# Mutating a helical minibinder against an Hpt domain

The target is an Hpt domain-containing protein from Paracoccaceae, possibly one domain of it: MGLDAFQEVVDLFFIEVEEALEALMHGPGLEAQLHFLKGAALNLGFTEFAALCQSGETMAAAGRPREVRLHLIRAAYGTARDHFLAEWEWRLAA

The starting design is a 93-residue minibinder: SREEERRRKIAYLKKLLEEAKEQAERILREEVKKHRPSEETVELVFYLLDELFKMGKESRLEIIDKVTFEDIEDMVRQFLKLVLKVLIKKIKQ

Predicted starting complex, target first:
């Protein structure tokens, strides 16, 4: 029972991050969006995702938001999430 | 030195996480008084709070060298907000 409830909360946590990723767009709010995602990435330990968010935040702050490669940021999250979930399944199966 | 700075960052992160968890406990107690959820829900919420604050500890240590002290503050503040958002939803169900 506790394990099922914990998984539900983790899923809700991922949903919040994924909604922020979906909302990413080139524009005046991009720096703030990437700052938020950097924090989320750091909390999850998603190192490549965090590095891309940091690089994009720096670029947006320098007045070059249209140069930020959003598809790479989204892909890095997906890769990290897949690894996280795969490792989580192995821990549960042990 | 670099090793000393790493140790200070780890200690700072642990301190901020402990403070954030205490703040979350206080806020969730207020929400419990306000919404009066079942005793089962209260037990679940505080169990989940404990588990969420344990999540990702090793992963955070892997990246601690790559972040500033300000990044650590922002990260913990953001984590607190996300945890509260999720757990308050459980209370209001």
């Amino acid at each position: 029972m506790g394990l099922d409830a914990f998984q539900e909360v983790v899923d809700l946590f991922f949903i919040e991050v994924e909604e922020a990723l979906e909302a990413l767009m080139h524009g005046p709010g991009l720096e703030a969006q990437l700052h938020f995602l950097k924090g989320a990435a750091l909390n999850l330990g998603f190192t490549e995702f965090a590095a891309l968010c940091q690089s994009g935040e720096t670029m947006a702050a320098a007045g070059r938001p249209r140069e930020v490669r959003l598809h790479l940021i989204r892909a890095a999250y997906g890769t990290a999430r897949d690894h996280f979930l795969a490792e989580w399944e192995w821990r549960l199966a042990a | 030195s670099r090793e000393e700075e790493r140790r200070r960052k780890i200690a700072y992160l642990k301190k901020l996480l402990e403070e954030a968890k205490e703040q979350a406990e206080r806020i969730l107690r207020e929400e419990v008084k306000k919404h009066r959820p079942s005793e089962e829900t209260v037990e679940l919420v505080f169990y989940l709070l404990d588990e969420l604050f344990k999540m990702g500890k090793e992963s955070r240590l892997e990246i601690i060298d790559k972040v500033t002290f300000e990044d650590i503050e922002d990260m913990v503040r953001q984590f607190l907000k996300l945890v509260l958002k999720v757990l308050i939803k459980k209370i209001k169900q």

The site spans two helical stretches of the target. One presents A5, F6, V9, L12 and F13, flanked by the acidic E8 and E16. The other runs from H35 through K38, G39 and A40 to L42 and N43, with T47 nearby. The binder covers them with helices 2 and 3 and the loop between.

All structures and outcomes here come from computation, and none from experiment. Each variant is made from, and compared with, the current lead, the best design up to that point.

## The binder's helices and loop

Y12F removes a hydroxyl from helix 1, where the tyrosine has no steady contact with the target. The mutation is predicted to be harmless but brings no gain, so the starting design remains the current lead. The phenylalanine does not engage the target either, and the contacts gained and lost elsewhere seem to cancel.

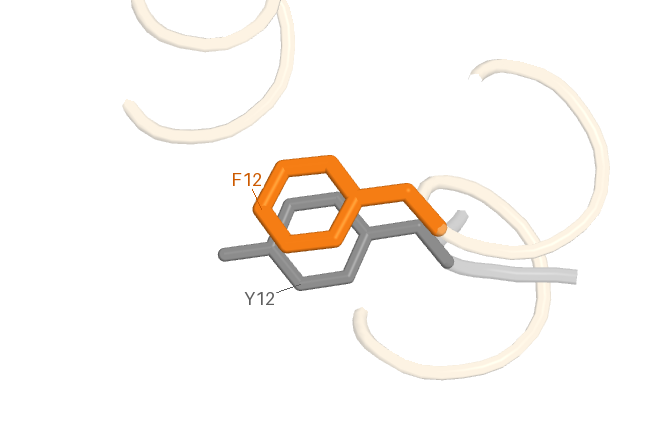
Y12F, with the old side chain gray and the new one orange; target residues, blue in these close-ups, are too distant to appear here. Throughout, dashed lines are the polar contacts of just the one model drawn; only those that persist from model to model count as bonds in the text.

The next variant pairs K66T with Q78D. K66, in the loop, only grazes the target's T47, whereas Q78 lies against the target's F36, G39 and A40 and hydrogen-bonds to the backbone of F36 and A40. Together the mutations are expected to hurt, and the complex can no longer be modelled reliably. Aspartate is shorter than glutamine and cannot donate a hydrogen bond, which makes it the likelier cause, though K66T may contribute.

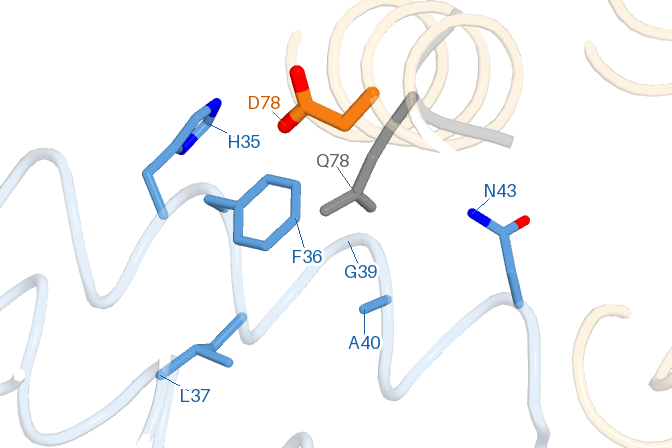
Q78D beside the target's H35, F36, G39, A40 and N43.

L52M alters a helix 2 leucine that rests on the target's V9. This is predicted to be harmful, and no convincing binding mode emerges. Methionine is also hydrophobic, so the spot probably depends on leucine's particular branched shape.

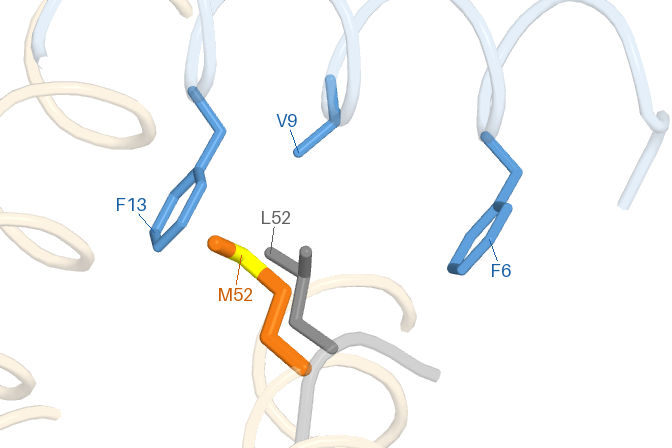
L52M with the target's F6, V9 and F13.

E51I and V67P come together. The binder's E51 leans on the target's F6, and V67 sits against the target's L42. The combination is expected to hurt. I51 touches both F6 and V9 of the target, but P67 lets go of L42 and the binder shifts, losing the salt bridge from its D71 to the target's K38 and the backbone hydrogen bonds made by Q78. Proline may reshape the loop, and the new packing does not appear to repay those polar losses.

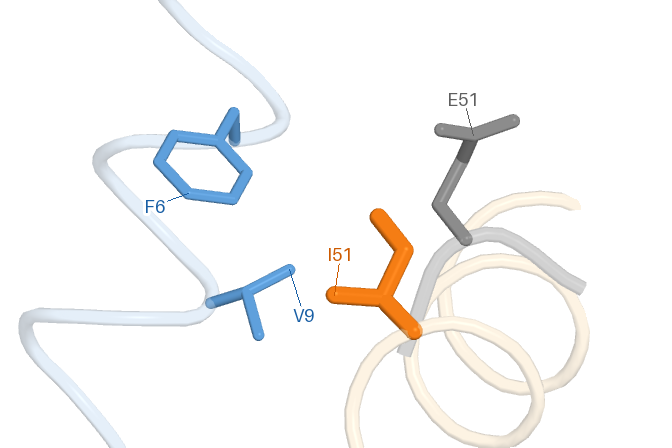
E51I next to the target's F6 and V9.

L52F, M75L and Q78H change the leucine on the target's V9, the methionine on its L42 and N43, and the glutamine bonded to its backbone. The trio is predicted to be very harmful, leaving the binder without a dependable placement. Rings at 52 and 78 may fit poorly, but the three effects cannot be separated.

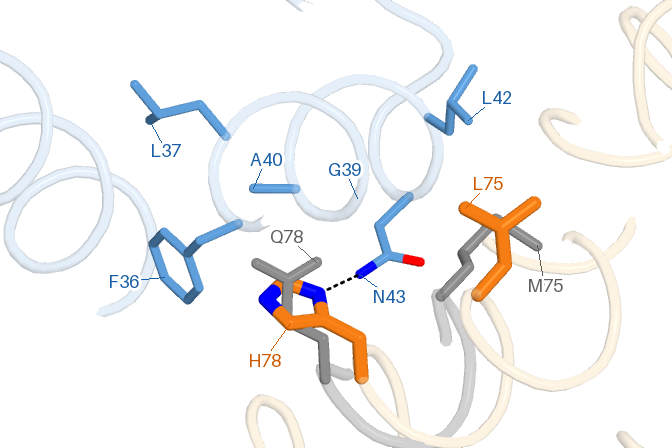
Q78H and M75L near the target's F36, G39, A40, L42 and N43.

## Helix 3 and its neighbors along K38, L12 and E16

In the variant with L48A, S59A and L82P, the old L48 covers the target's A5 and V9, S59 brushes its L44 and G45, and L82 meets its F13 and E16. These changes are expected to hurt. A48 scarcely reaches the target, A59 has no steady partner, and P82 lies on the target's V9, L12 and F13 in a shifted pose. Lost bulk at 48 and a helix-disrupting proline are both plausible causes.

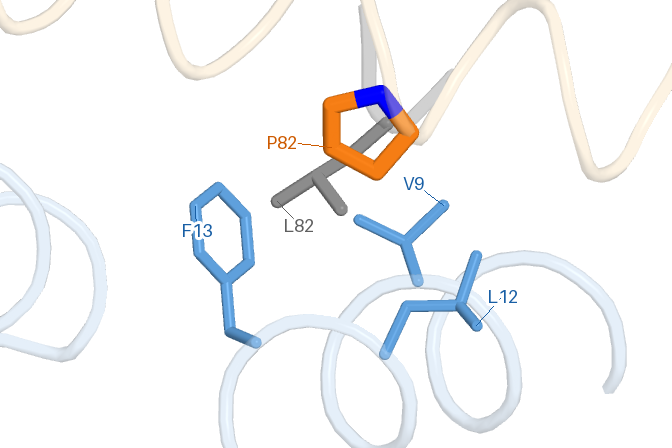
L82P by the target's V9, L12 and F13, with the old binder superimposed on the new pose.

D71Q replaces the helix 3 aspartate that forms a salt bridge with the target's K38. On its own, it is predicted to be very harmful, and the binder finds no trustworthy position. Glutamine is polar but neutral, so the result suggests that the charge pair anchors this end of the interface.

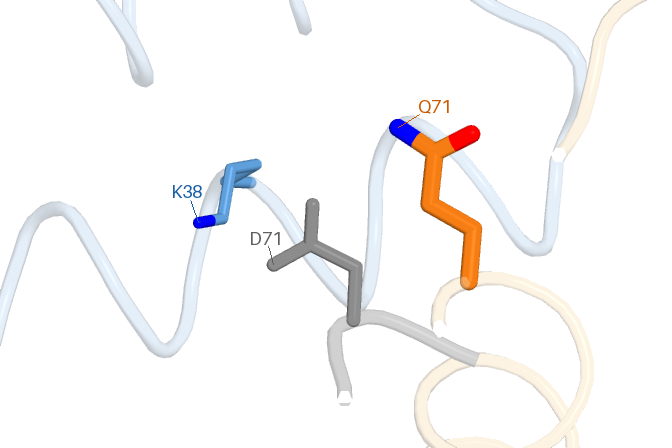
D71Q opposite the target's K38.

V86W puts a large ring where a valine sits on the target's V9 and L12. It is expected to hurt. The tryptophan settles on the target's E8 and L12, and the binder moves, pulling its L48 off V9 and its E51 off F6. The extra bulk probably props the surfaces apart.

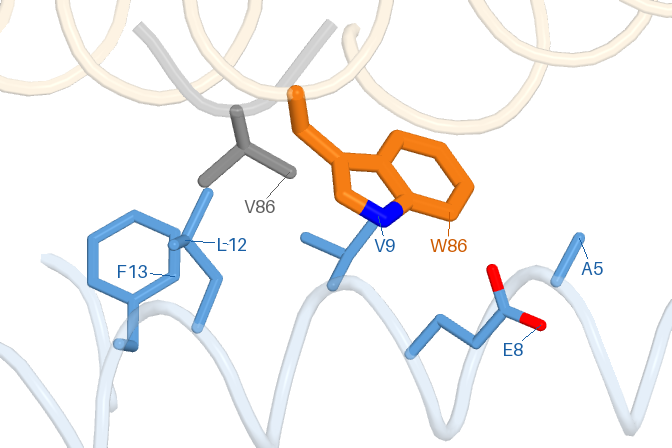
V86W among the target's A5, E8, V9, L12 and F13.

Next come L44A, S59L and L82K. The binder's L44 only skims the target's A5, S59 is similarly marginal, and L82 lies on the target's F13 and E16. This set is expected to help greatly, and all three mutations pass into the new current lead.

A44 has no steady contact, L59 reaches the target's F6, and K82 stretches across the target's L12, F13 and E16, forming a salt bridge with E16. Lysine seems well suited here, with a hydrocarbon stem for the nonpolar patch and a charged tip for the acid beside it. The pose also shifts, and the binder's R60 gains a hydrogen bond to the backbone of the target's N43, so this variant alone cannot assign the credit.

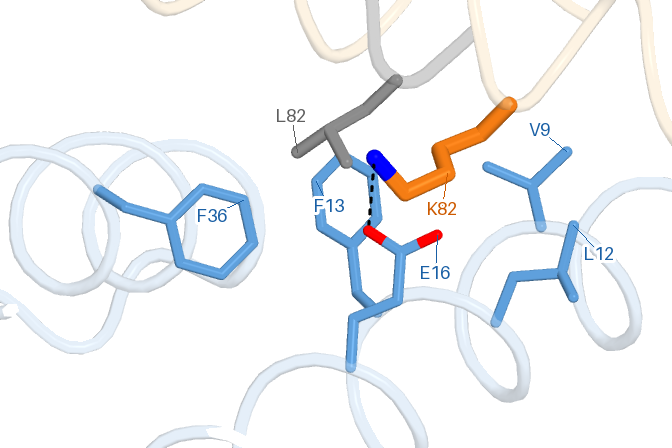
L82K with the target's V9, L12, F13, E16 and F36.

L52I, D71W and M75L are tried on that background. L52 now touches the target's A5, F6 and V9. D71 pairs with the target's K38, and both it and M75 contact L42, while M75 also has a backbone hydrogen bond with N43. The variant is predicted to be very harmful, with no credible model of the complex. Removing the charge at 71 could be enough, judging by D71Q, although the other mutations may add to it.

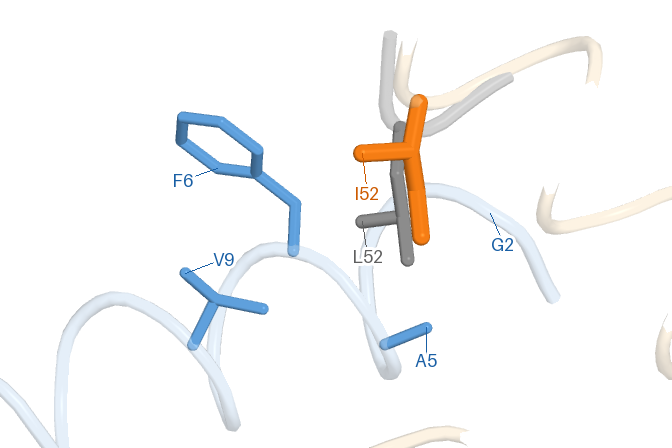
L52I near the target's G2, A5, F6 and V9, with the variant superimposed on the earlier design's pose.

L59I and K82D alter the leucine on the target's F6 and the lysine paired with its E16. The pair is expected to hurt badly, and the binder's placement becomes uncertain. Aspartate would bring a negative charge toward E16 and offer little surface to L12 and F13. That is a likely explanation, but the isoleucine's share is unknown.

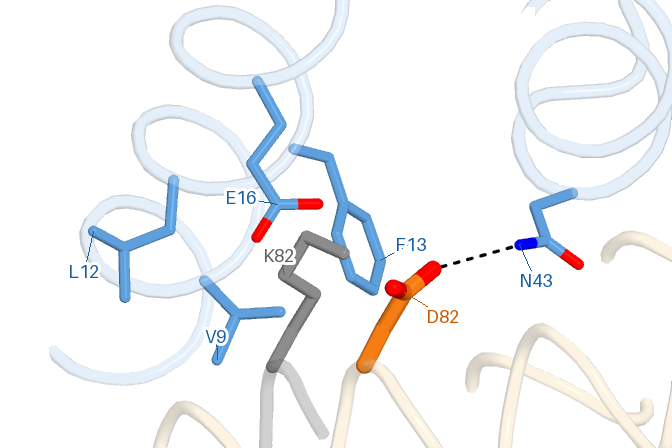
K82D facing the target's V9, L12, F13, E16 and N43.

K82L alone restores the original leucine in place of the lysine that spans the target's L12, F13 and E16. The reversion is predicted to be harmful. Leucine touches the same residues but cannot make the salt bridge, and a new hydrogen bond from the binder's Q78 to the target's N43 does not compensate. This isolates a benefit of K82, most likely from its charge.

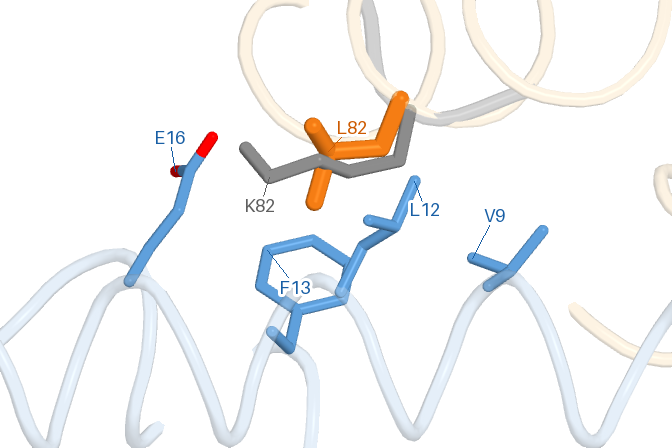
K82L against the target's V9, L12, F13 and E16.

## Around the target's F6, V9 and E8

M55R changes a helix 2 methionine that lies on the target's F6. It is predicted to be helpful, and R55 joins the current lead. Arginine keeps the same partner, so the contacts do not explain the gain. A positive group might interact well with the aromatic ring, or suit this generally acidic target.

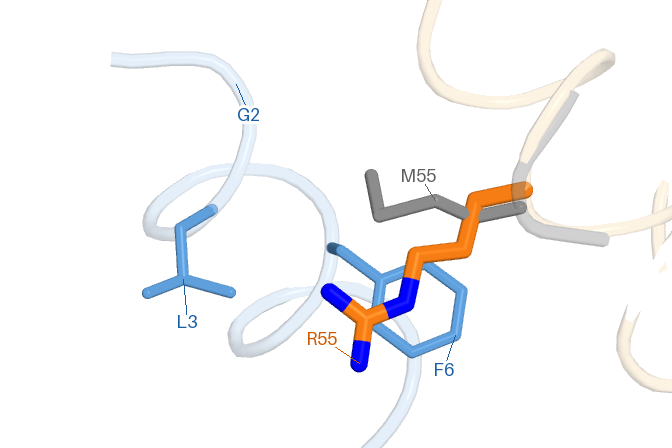
M55R beside the target's G2, L3 and F6.

R55K and V67I are conservative changes to the residues on the target's F6 and L42, respectively. Together they are predicted to be harmless, with no advantage, and neither is kept. Both contacts persist, though the binder's D74 loses its hydrogen bond to the target's H35. Either long, basic side chain seems acceptable at 55, and 67 appears to have room for a little more bulk.

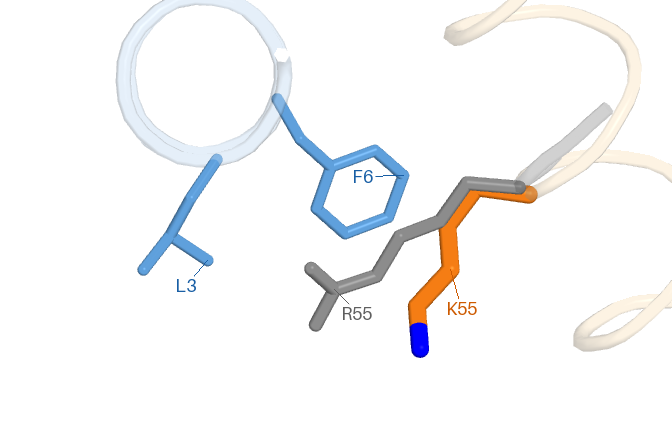
R55K with the target's L3 and F6.

Another variant combines L52V, Q78N and V83M. L52 covers the target's A5, F6 and V9, and V83 lies just within reach of V9. Q78 contacts the target's F13, F36 and G39 while bonding to the backbone of F36 and A40. The mutations are expected to hurt. V52 no longer reaches V9, M83 remains marginal, and N78 trades the backbone hydrogen bonds for one to the target's E16. Asparagine keeps the amide but is a carbon shorter, which suggests that reach matters at 78, as it may at 52.

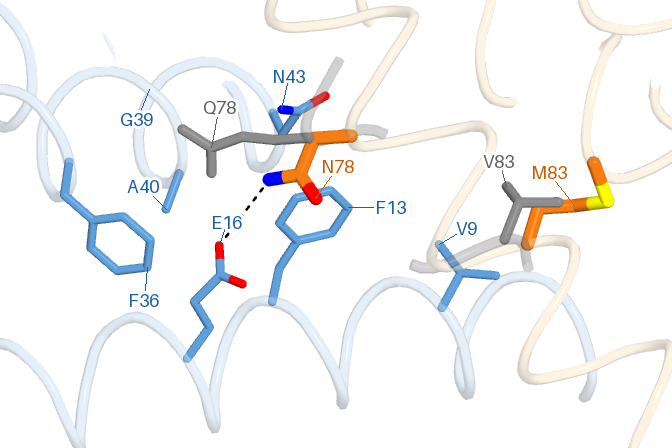
Q78N and V83M among the target's V9, F13, E16, F36, G39, A40 and N43.

R55I, Q78F and V86A replace the arginine on the target's F6, the glutamine bonded to its backbone, and the valine now on its E8 and V9. The prediction is that this is very harmful, and no well-defined complex results. Each mutation could cost something: the charge at 55, the hydrogen bonds at 78, or the packing at 86.

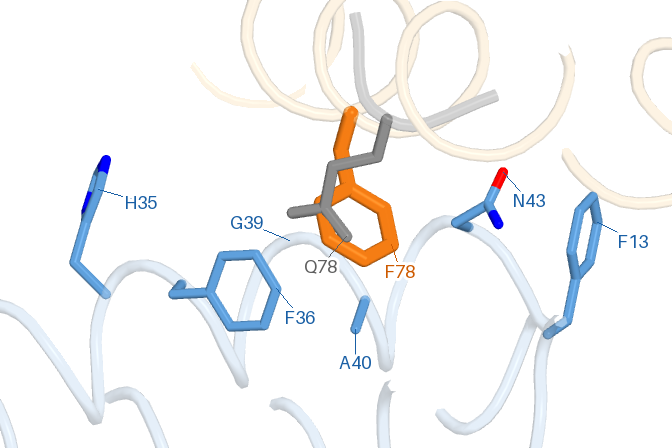
Q78F near the target's F13, H35, F36, G39, A40 and N43.

L59K and K90R act on the leucine against the target's F6 and the lysine that forms a salt bridge with its E8. The pair is expected to help, and both are carried into the current lead. K59 still lies on F6 and R90 still pairs with E8, so the contacts offer no clear reason. Lysine may suit a partly exposed position better, or arginine may hold the glutamate more firmly, but neither mutation is tested alone.

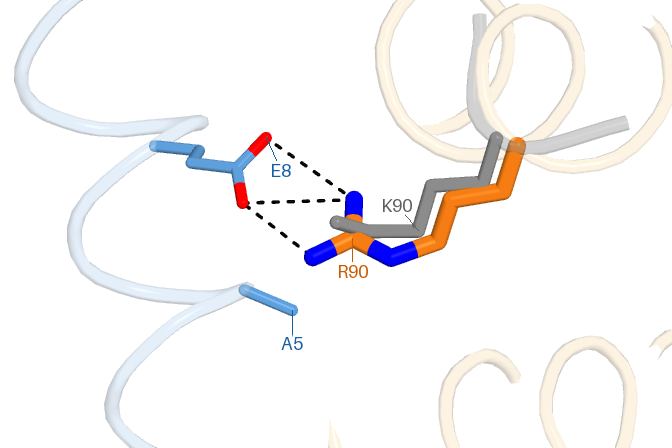
K90R with the target's A5 and E8.

## Helix 3 from the V9 patch to K38

V83Q makes a polar residue of a valine that has only glancing contact with the target's V9. It is expected to hurt severely. The binder's Q83 hydrogen-bonds to the target's H83, outside the original site, and the pose shifts, taking the binder's L48 off A5 and its F79 off V9. Valine may support the binder's own helix packing or keep this patch nonpolar, despite touching the target so little.

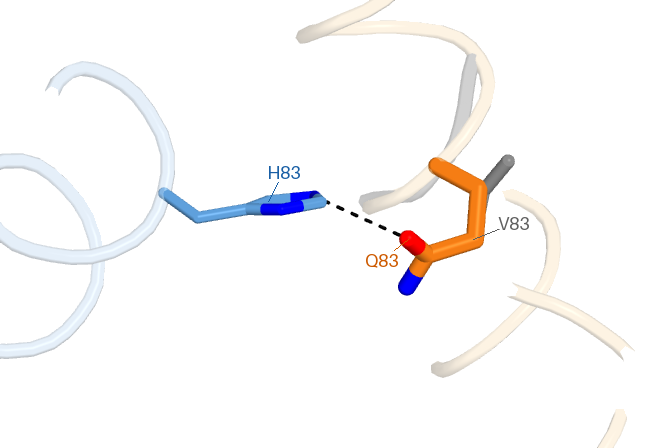
V83Q and the target's H83, with the old binder superimposed on the new pose.

D71W, K82L and K85R change the aspartate paired with the target's K38, the lysine paired with its E16, and a lysine resting on its L12. This variant is predicted to be very harmful. W71 spreads over the target's K38, L42, A50, A51 and Q54 and hydrogen-bonds to Q54, while L82 keeps the lysine's packing. The binder's R85 and D74 take over the salt bridges to E16 and K38, but its I63 and V67 come off L42. The added contacts apparently cannot replace the original charge pairs and the loop's hold on L42.

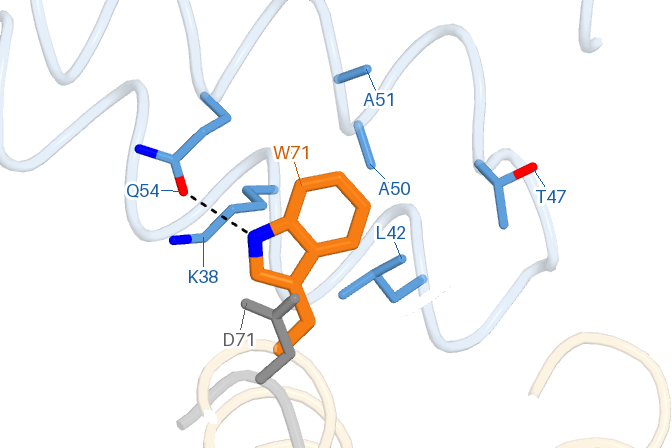
D71W against the target's K38, L42, T47, A50, A51 and Q54.

## What this target wants from a binder

The best design overall carries L44A, M55R, S59K, L82K and K90R relative to the start. It is predicted to bind far better, and its interface is modelled with confidence.

Its sequence is: SREEERRRKIAYLKKLLEEAKEQAERILREEVKKHRPSEETVEAVFYLLDELFKRGKEKRLEIIDKVTFEDIEDMVRQFLKKVLKVLIKRIKQ

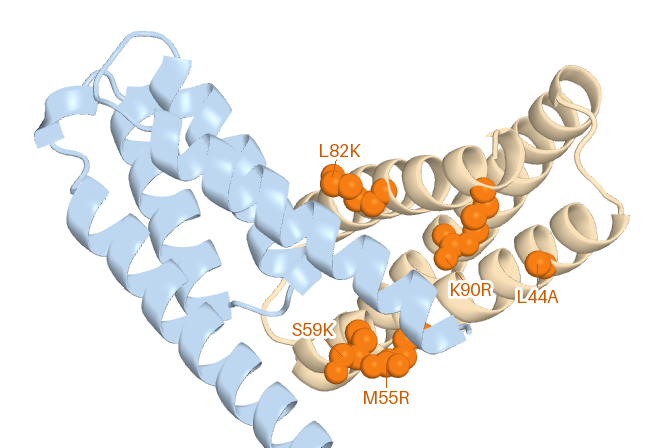
The whole final complex, with the target pale blue, the binder pale orange and the side chains that differ from the start shown as orange spheres.

The predictions favor closely fitted nonpolar packing bordered by complementary charges. On helix 3, they favor aspartate at 71 for the target's K38, lysine at 82 to cross L12 and F13 and pair with E16, and a basic residue at 90 for E8. Single mutations support the choices at 71 and 82. Glutamine at 78 appears to have the right length and chemistry for the target's backbone at F36 and A40, although it is only ever changed alongside other residues.

On helix 2, the models prefer leucine at 52 against the target's A5 and F6, and a long, basic side chain at 55 over F6. The best design also places K59 on that ring, L48 on the target's M1 and A5, and R60 on its N43. The binder's I63, V67 and M75 supply nonpolar cover for the target's L42, and valine is the favored residue at 83 and 86.

The predictions argue against neutralizing position 71, removing the positive charge at 82, reshaping L52, putting glutamine at 83 or crowding 86 with tryptophan. Variants with proline at 67 or 82 also fare poorly. Extra contacts are not expected to help if they displace the packing and charge pairs that already position the binder.